Designing a minibinder against a phage protein

The target is a phage protein from bacteria, possibly one domain of it: MKNIINGKVYDTETAELICSYKYGYEGDFRYVYEALYKSYNGQFFIEYKGGAMSKYSEITGPNEAFGGSGIRLIDEDEARDFIESNGSTEDYVKAFGEPEEG

The starting binder, our first baseline: NNKKMTKEEKEEEKTWELAEKLAQKVFDRVFNIARKELGLSEEEAKRIAYGYIAYLFRAAGGNPLILVIILLLQ

Modelled complex:
Amino acid sequence: MKNIINGKVYDTETAELICSYKYGYEGDFRYVYEALYKSYNGQFFIEYKGGAMSKYSEITGPNEAFGGSGIRLIDEDEARDFIESNGSTEDYVKAFGEPEEG
Amino acid sequence: NNKKMTKEEKEEEKTWELAEKLAQKVFDRVFNIARKELGLSEEEAKRIAYGYIAYLFRAAGGNPLILVIILLLQ
């Protein structure tokens, strides 16, 4: 998926996939897919897809899809939360490098 | 994370499950109207039926009880 946001190109084929989240299956009303990427410039973004009864639900016209898909930019705090919820320690290292000892 | 759901979260999930079942019934009725009465293709009928469910979901404003009520009135 490739989108232009604020005059910059974001492309899931050239960015690094960090981790992902899935609820349900494609075709389910409540389906959600979220994939966290990091661009080569260090920008975090989410590729998302969702069904008609999901947070990504859209109404696009009589002949268009009824769920939503796209790319949304996120900051480092949201990226950390996403990885802590959905990823492994290896995924964290891909995004931020080695964490400090707690 | 279903292992840590509160009583309120469990009741809300049951409401969402009911909404989903009701949404399937509404979807099927709209789909059949689009196919049988309007003569639309399977792809067009699906787009219309899914679009209608998305419209009702947004009208409920994220409240699953309101969504159930809206779907029951269909």

All structures and binding outcomes here are computer predictions, not measurements.

1. In the binder, Glu20 touches target Phe29 and Arg30, and Phe27 touches Phe29. Binder Phe57 meets target Met53, Ser54 and Ser57, while Arg58 meets Ile59 and hydrogen-bonds to the Ser57 backbone. How would binding shift with E20A+F27L+F57L+R58V? It is predicted to weaken greatly, with no reliable placement on the target. Shrinking all these side chains probably removes too much contact surface.

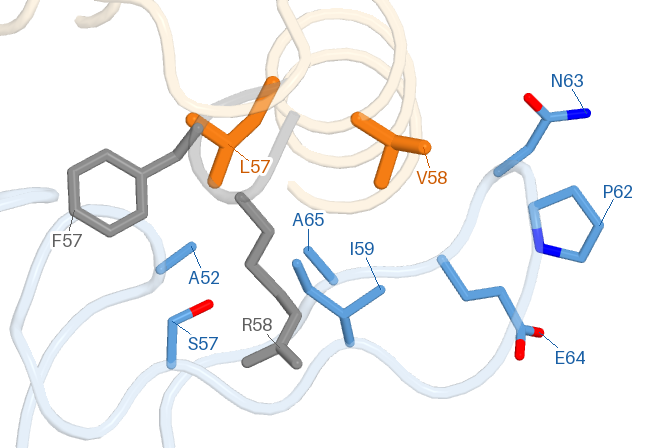
F57L and R58V near target Ala52, Ser57 and Ile59, with old side chains gray, new ones orange and target residues blue. Dashes in these pictures mark polar contacts in a single prediction; the discussion ignores those that don't recur across predictions.

2. Binder Glu13 forms a salt bridge with target Arg30. Binder Tyr50 touches target Phe29, Ala52 and Phe66, while Ala54 meets Ala52 and Tyr55 meets Ile59. Does E13N+Y50H+A54R+Y55F raise, lower or preserve binding? It lowers predicted binding sharply, leaving the arrangement uncertain. Asparagine cannot keep the salt bridge, and arginine may overfill alanine's space.

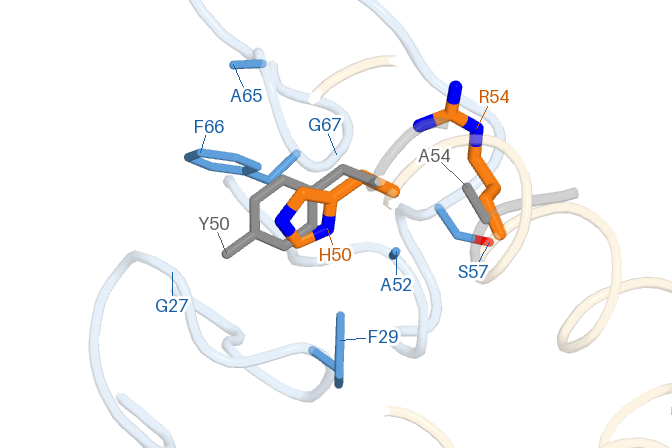
Y50H and A54R near target Phe29, Ala52 and Phe66.

3. E13D+A23F+Y50S+F57Y alters the binder's salt bridge, its Ala23 and Tyr50 against target Phe29, and its Phe57 against target Met53. Would one expect weaker binding than the baseline's? Yes, far weaker binding is expected, and no dependable complex emerges. Crowding at position 23 and a lost ring at 50 are plausible causes.

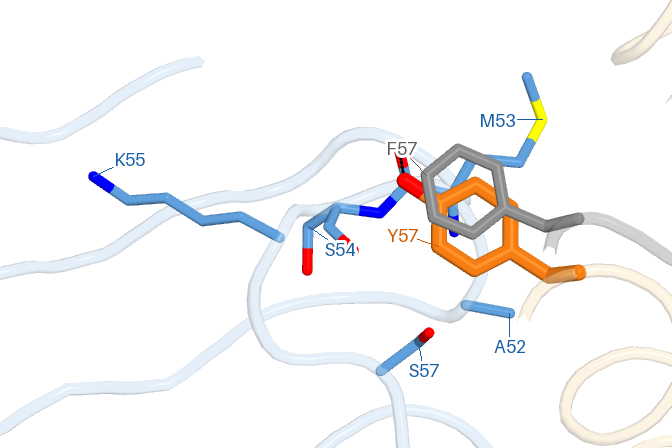
F57Y near target Met53, Ser54 and Ser57.

4. Binder Ala23, Ala54 and Arg58 contact target Phe29, Ala52 and Ser57 respectively, while binder Lys46 grazes target Phe66. Is A23Q+K46F+A54N+R58L better, worse or the same? It is predicted to be much worse, without a trustworthy binding position. Larger polar groups may fit poorly where the alanines sit, and leucine's side chain cannot hydrogen-bond.

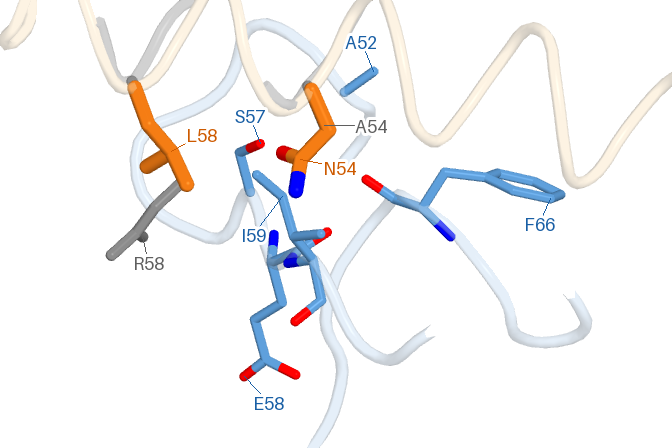
R58L and A54N, laid onto the earlier design's pose, near target Ala52, Ser57 and Ile59.

5. Binder Arg58 bonds to the target's Ser57 backbone, while Gly62, in the loop after helix 2, makes no lasting contact. Would R58N+G62K bind more weakly or more strongly? More strongly, the prediction says, and it becomes the baseline. Asn58 hydrogen-bonds to target Ser57 and still touches Ile59, while Lys62 bonds to the backbone of target Lys55 and Ser57. Binder Leu67 gains target Met53, though Phe57 loses Ser54. The new bonds probably anchor this target loop, with the credit shared between the changes.

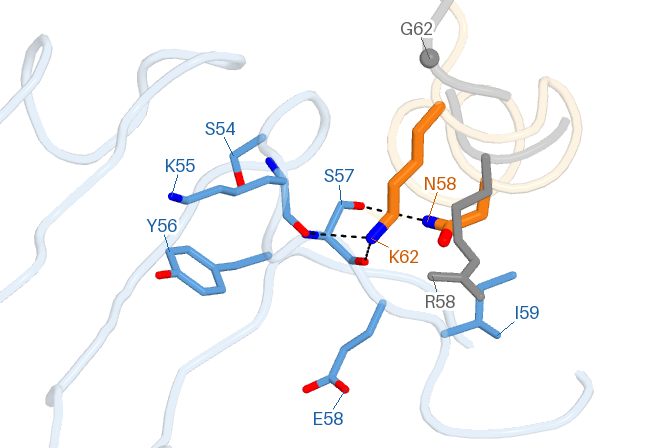
R58N and G62K near target Lys55, Ser57 and Ile59.

6. L38G+N58R+K62G+V68L reverses the pair now bonded to the target loop and changes binder Leu38 and Val68, which have no regular target contact. Is it a gain or a loss? A predicted loss. Arg58 now rests against target Glu58 and Gly62 disengages, although binder Phe57 regains target Ser54. This supports the value of the Asn58 and Lys62 pair, but glycine at 38 could also loosen helix 1.

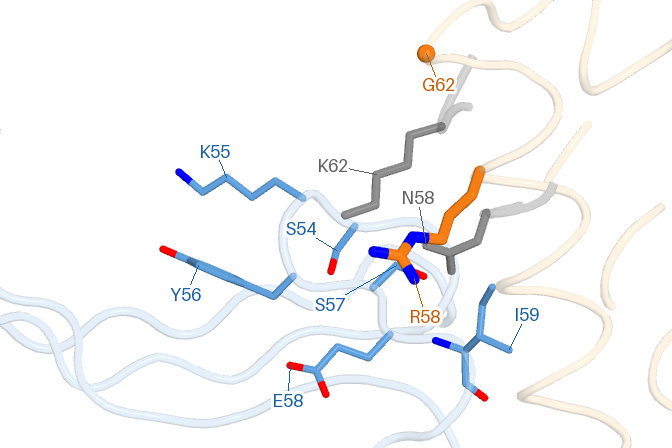
N58R and K62G near target Lys55, Ser57 and Glu58.

7. Binder Trp16 touches target Arg30 and Met53. Binder Tyr50 lies among target Phe29, Gly51, Ala52 and Phe66, bonding to the Ala52 backbone, while Ile33 and Leu72 make no steady contact. How would binding shift with W16F+I33T+Y50N+L72K? Predicted binding hardly shifts, so the baseline stays. Phe16 keeps only Arg30, and Asn50 merely brushes Phe29 and Ala52. The contacts do not explain why these losses are tolerated.

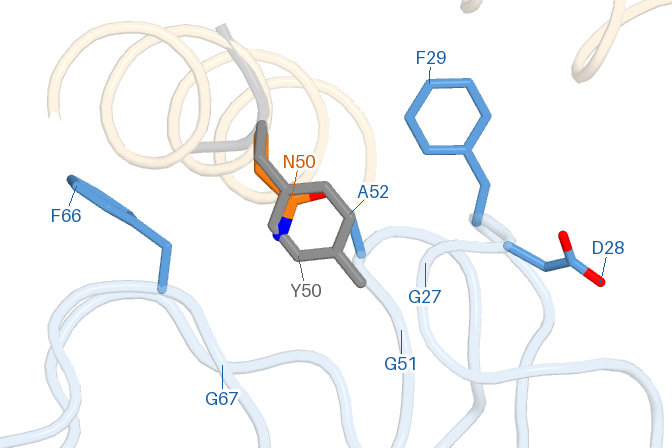
Y50N near target Phe29, Ala52 and Phe66.

8. Binder Glu20 touches target Arg30, Ala54 meets Ala52 and Phe66, Lys62 bonds to the loop backbone, and Leu67 meets Met53. Does E20D+A54T+K62V+L67W raise, lower or preserve binding? It lowers it greatly in the prediction, which finds no convincing placement. Valine cannot supply lysine's side-chain bonds, and threonine and tryptophan may crowd the interface.

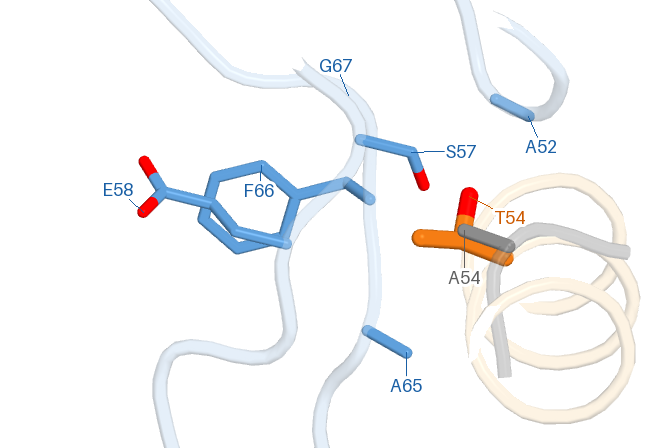
A54T, laid onto the earlier design's pose, near target Ala52, Ser57 and Phe66.

9. Binder Glu13 and Trp16 engage target Arg30, binder Tyr55 skims target Ile59, and binder Asn58 bonds to target Ser57. Would one expect E13F+W16F+Y55L+N58D to bind less well? Yes, much weaker binding is expected, with the complex left unresolved. The salt bridge cannot survive, and Asp58 may be repelled by the target's nearby Glu58. W16F is a less likely culprit, since candidate 7 tolerates it.

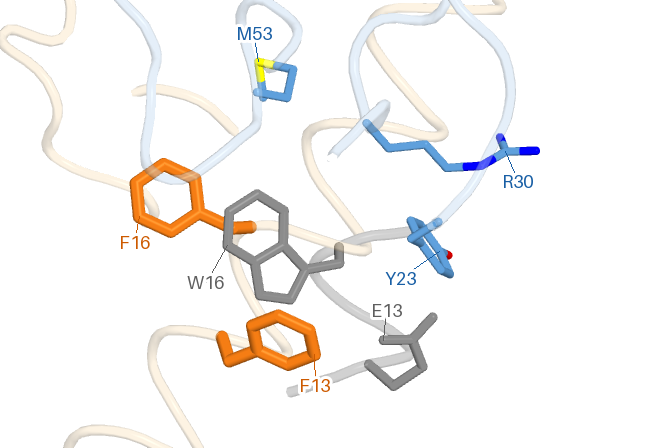
W16F and E13F near target Tyr23, Arg30 and Met53.

10. On helix 1, binder Glu20 touches target Arg30 and binder Gln24 touches target Phe29. Is E20D+Q24K better, worse or the same? About the same by prediction, and it is not kept. The shorter Asp20 only grazes Phe29, Arg30 and Met53, while Lys24 maintains the Phe29 contact. Lysine's carbon chain can probably lie against the ring much as glutamine's does.

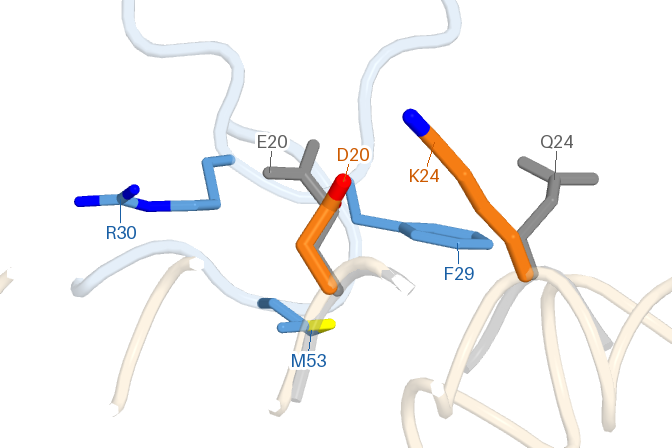
E20D and Q24K near target Phe29, Arg30 and Met53.

11. Binder Ala19 brushes target Met53, Gln24 meets Phe29, and Tyr50 spans Phe29 to Phe66, while binder Tyr52 has no steady target partner. Would A19Y+Q24F+Y50F+Y52L bind more weakly or more strongly? Far more weakly, as modelled. Phe50 retains only Phe29, Tyr19 and Phe24 make glancing contacts, and binder Asn58 adds contact with target Ser57. Candidate 7 tolerates losing Tyr50's hydrogen bond, so bulk at 19 or 24, or altered packing within the binder, may contribute.

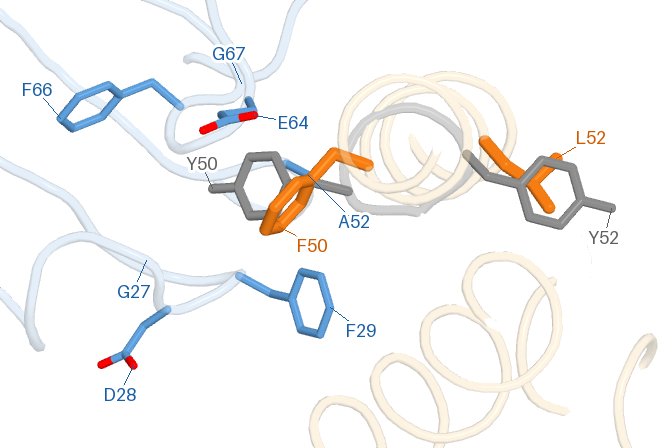
Y50F and Y52L near target Phe29, Ala52 and Phe66.

12. Binder Trp16 touches target Arg30 and Met53, and Phe27 touches Phe29, while binder Leu18 and Asp28 make no lasting target contact. Is W16F+L18E+F27Y+D28N a gain or a loss? A predicted gain, and it becomes the baseline. Phe16 keeps Arg30 but gives up Met53, Tyr27 stays against Phe29, and binder Tyr50 adds target Ala65. Glu18 and Asn28 remain out of contact. Helix 1 may settle more favorably, but the contacts do not single out a cause.

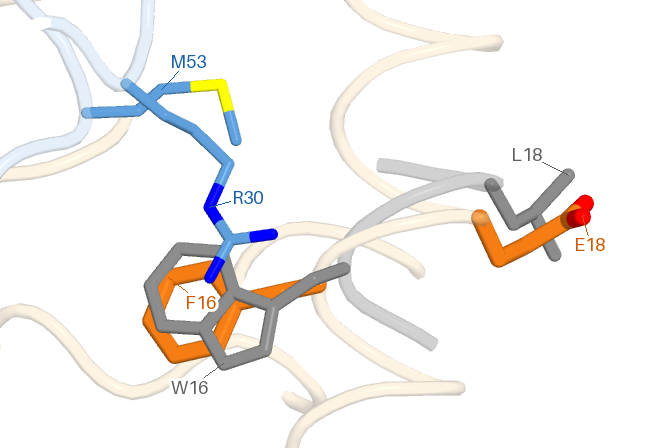
W16F and L18E with target Arg30 and Met53.

13. Binder Asn1 bonds to the backbone of target Ser85, and Arg47 now lacks a steady partner. Binder Phe57 touches target Met53 and Ser57, and Asn58 engages Ser57 and Ile59. How would binding shift with N1S+R47K+F57W+N58H? It is predicted to weaken. Trp57 bonds to the target's Ser54 backbone, His58 bonds to Ser57 and adds Glu58, and Lys47 skims Asn63 and Phe66. However, Ser1 loses its hydrogen bond, and binder Lys62 no longer rests against Ser57. The larger rings may disturb the fit despite their added contacts.

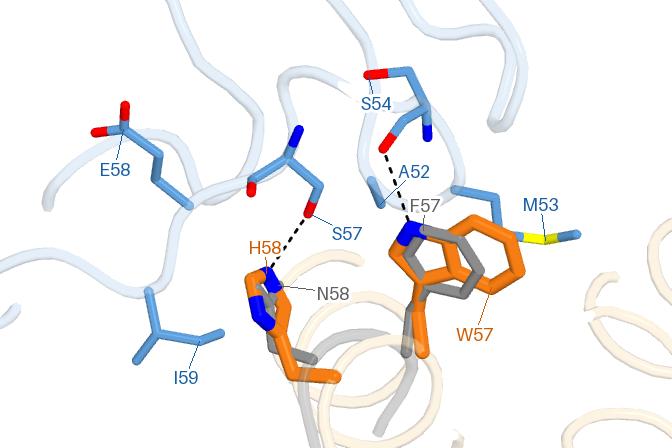
F57W and N58H near target Met53, Ser54, Ser57 and Glu58.

14. Binder Ala19 lightly touches target Met53, and binder Arg47 has no regular target contact. Does A19V+R47W raise, lower or preserve binding? It lowers predicted binding sharply. Yet Val19 now presses against Met53, and Trp47 reaches target Ala65 and Phe66. These contacts do not explain the drop, though added bulk or the lost charge could be responsible.

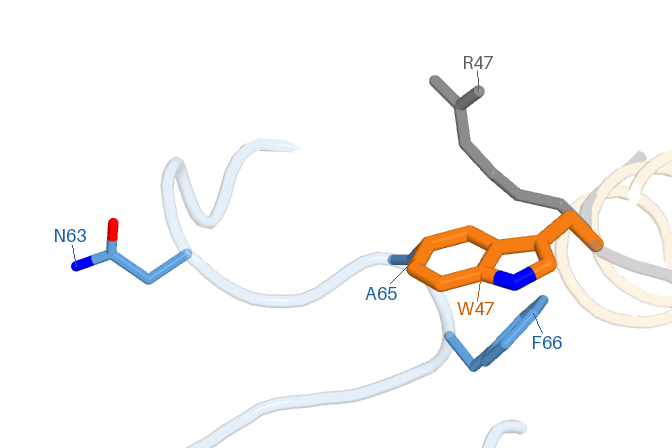
R47W near target Asn63, Ala65 and Phe66.

15. Binder Phe57 touches target Met53 and Ser57, while Lys62 bonds to the backbone of target Lys55 and Ser57. Would one expect F57M+K62N to bind less well? Yes, far weaker binding is expected. Met57 keeps only Met53, Asn62 falls out of contact, and binder Tyr50 loses target Ala65. Asparagine is probably too short to replace lysine, and methionine lacks the ring's broad face.

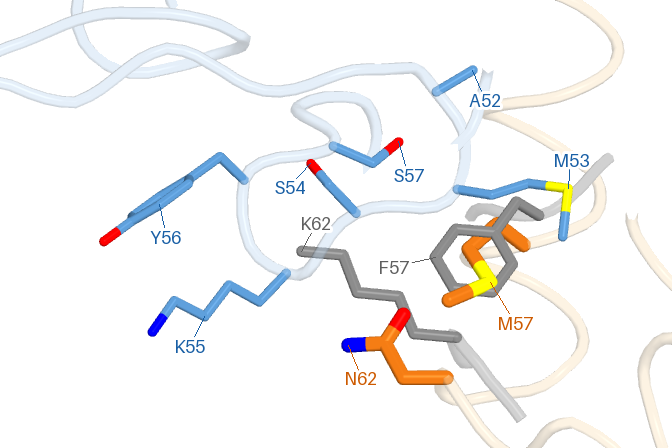
F57M and K62N near target Met53, Lys55 and Ser57.

16. Binder Ala23 sits against target Phe29, and binder Ala54 against target Ala52. Is A23Y+A54V better, worse or the same? Much worse, as computed. Tyr23 adds target Met53, Val54 adds Ile59, and binder Glu20 and Phe57 gain Met53 and Ala52 respectively. But binder Ile53 and Leu67 both lose Met53, and Tyr50 loses a bond to the target's Asp28 backbone. The larger side chains probably wedge a close fit apart.

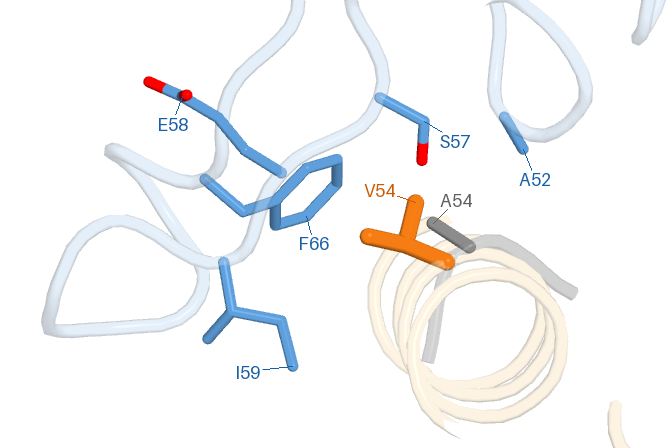
A54V near target Ala52, Ile59 and Phe66.

17. Binder Phe57 and Leu67 rest against target Met53, which Ala19 also grazes, and binder Tyr55 meets target Ile59. Would A19R+Y55R+F57R+L67I bind more weakly or more strongly? Far more weakly in the prediction, with no credible arrangement found. Charged arginines probably suit these nonpolar target side chains poorly.

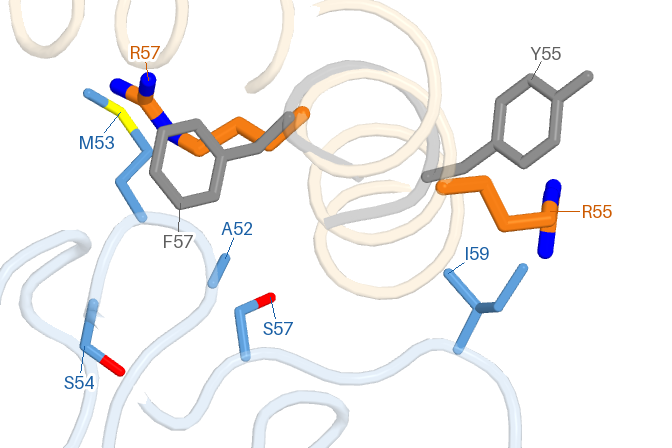
F57R and Y55R, laid onto the earlier design's pose, near target Met53, Ser57 and Ile59.

18. Binder Gln24 touches target Phe29, Phe57 and Lys62 hold the target loop around Ser57, and Arg47 has no steady partner. Is Q24H+R47L+F57M+K62E a gain or a loss? A large predicted loss. His24 keeps Phe29, Leu47 and Ala54 reach target Phe66, and Met57 touches target Ala52 and Met53. Glu62 only brushes Lys55 and Ser57, while binder Asn58 loses Ile59 and Leu67 loses Met53. Glutamate cannot donate hydrogen bonds as lysine does, which likely loosens the hold on the loop.

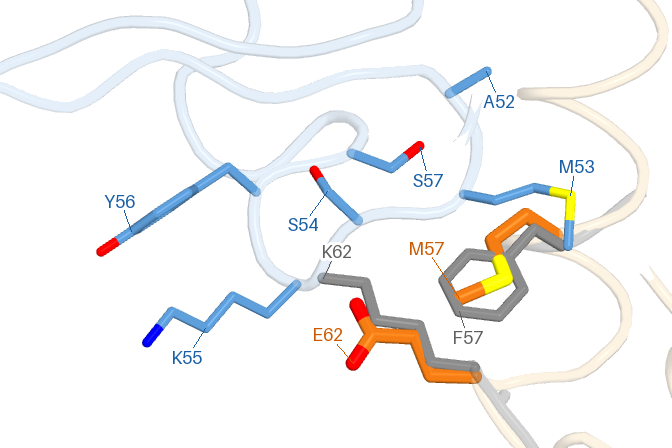
F57M and K62E near target Met53, Lys55 and Ser57.

The best design is candidate 12, which carries R58N+G62K and W16F+L18E+F27Y+D28N. It is predicted to bind far better than the start, with a confidently modelled interface: NNKKMTKEEKEEEKTFEEAEKLAQKVYNRVFNIARKELGLSEEEAKRIAYGYIAYLFNAAGKNPLILVIILLLQ

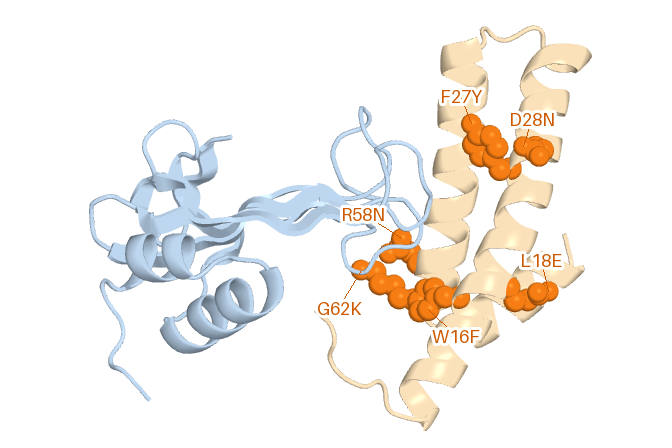
The whole final complex, with the target pale blue, the binder pale orange and side chains that differ from the start as orange spheres.

What does this target want from a binder? The predictions favor a close fit to its loops, although the changes always come in groups, so individual preferences remain inferences. Around target Phe29, they favor a small Ala23, an aromatic residue at 27 and a long polar side chain at 24. Beside target Arg30, they favor Glu13 for the salt bridge, with Phe16 and Glu20 alongside.

Around target Ala52 and Met53, the favored binder surface is nonpolar: Ile53, a small Ala54, the Phe57 ring and Leu67, with Tyr55 against target Ile59. Binder Tyr50 links several target loops, though one candidate tolerates asparagine there. The best-supported feature is binder Asn58 together with Lys62, a neutral amide and a long hydrogen-bond donor that hold target Ser57 and the Lys55 backbone.

The predictions argue against enlarging the binder's alanines at 19, 23 and 54, putting hydrophobic residues at 47, or replacing Phe57 or Lys62. Extra contacts are not enough on their own: candidates that add them often fare worse, especially when existing contacts give way.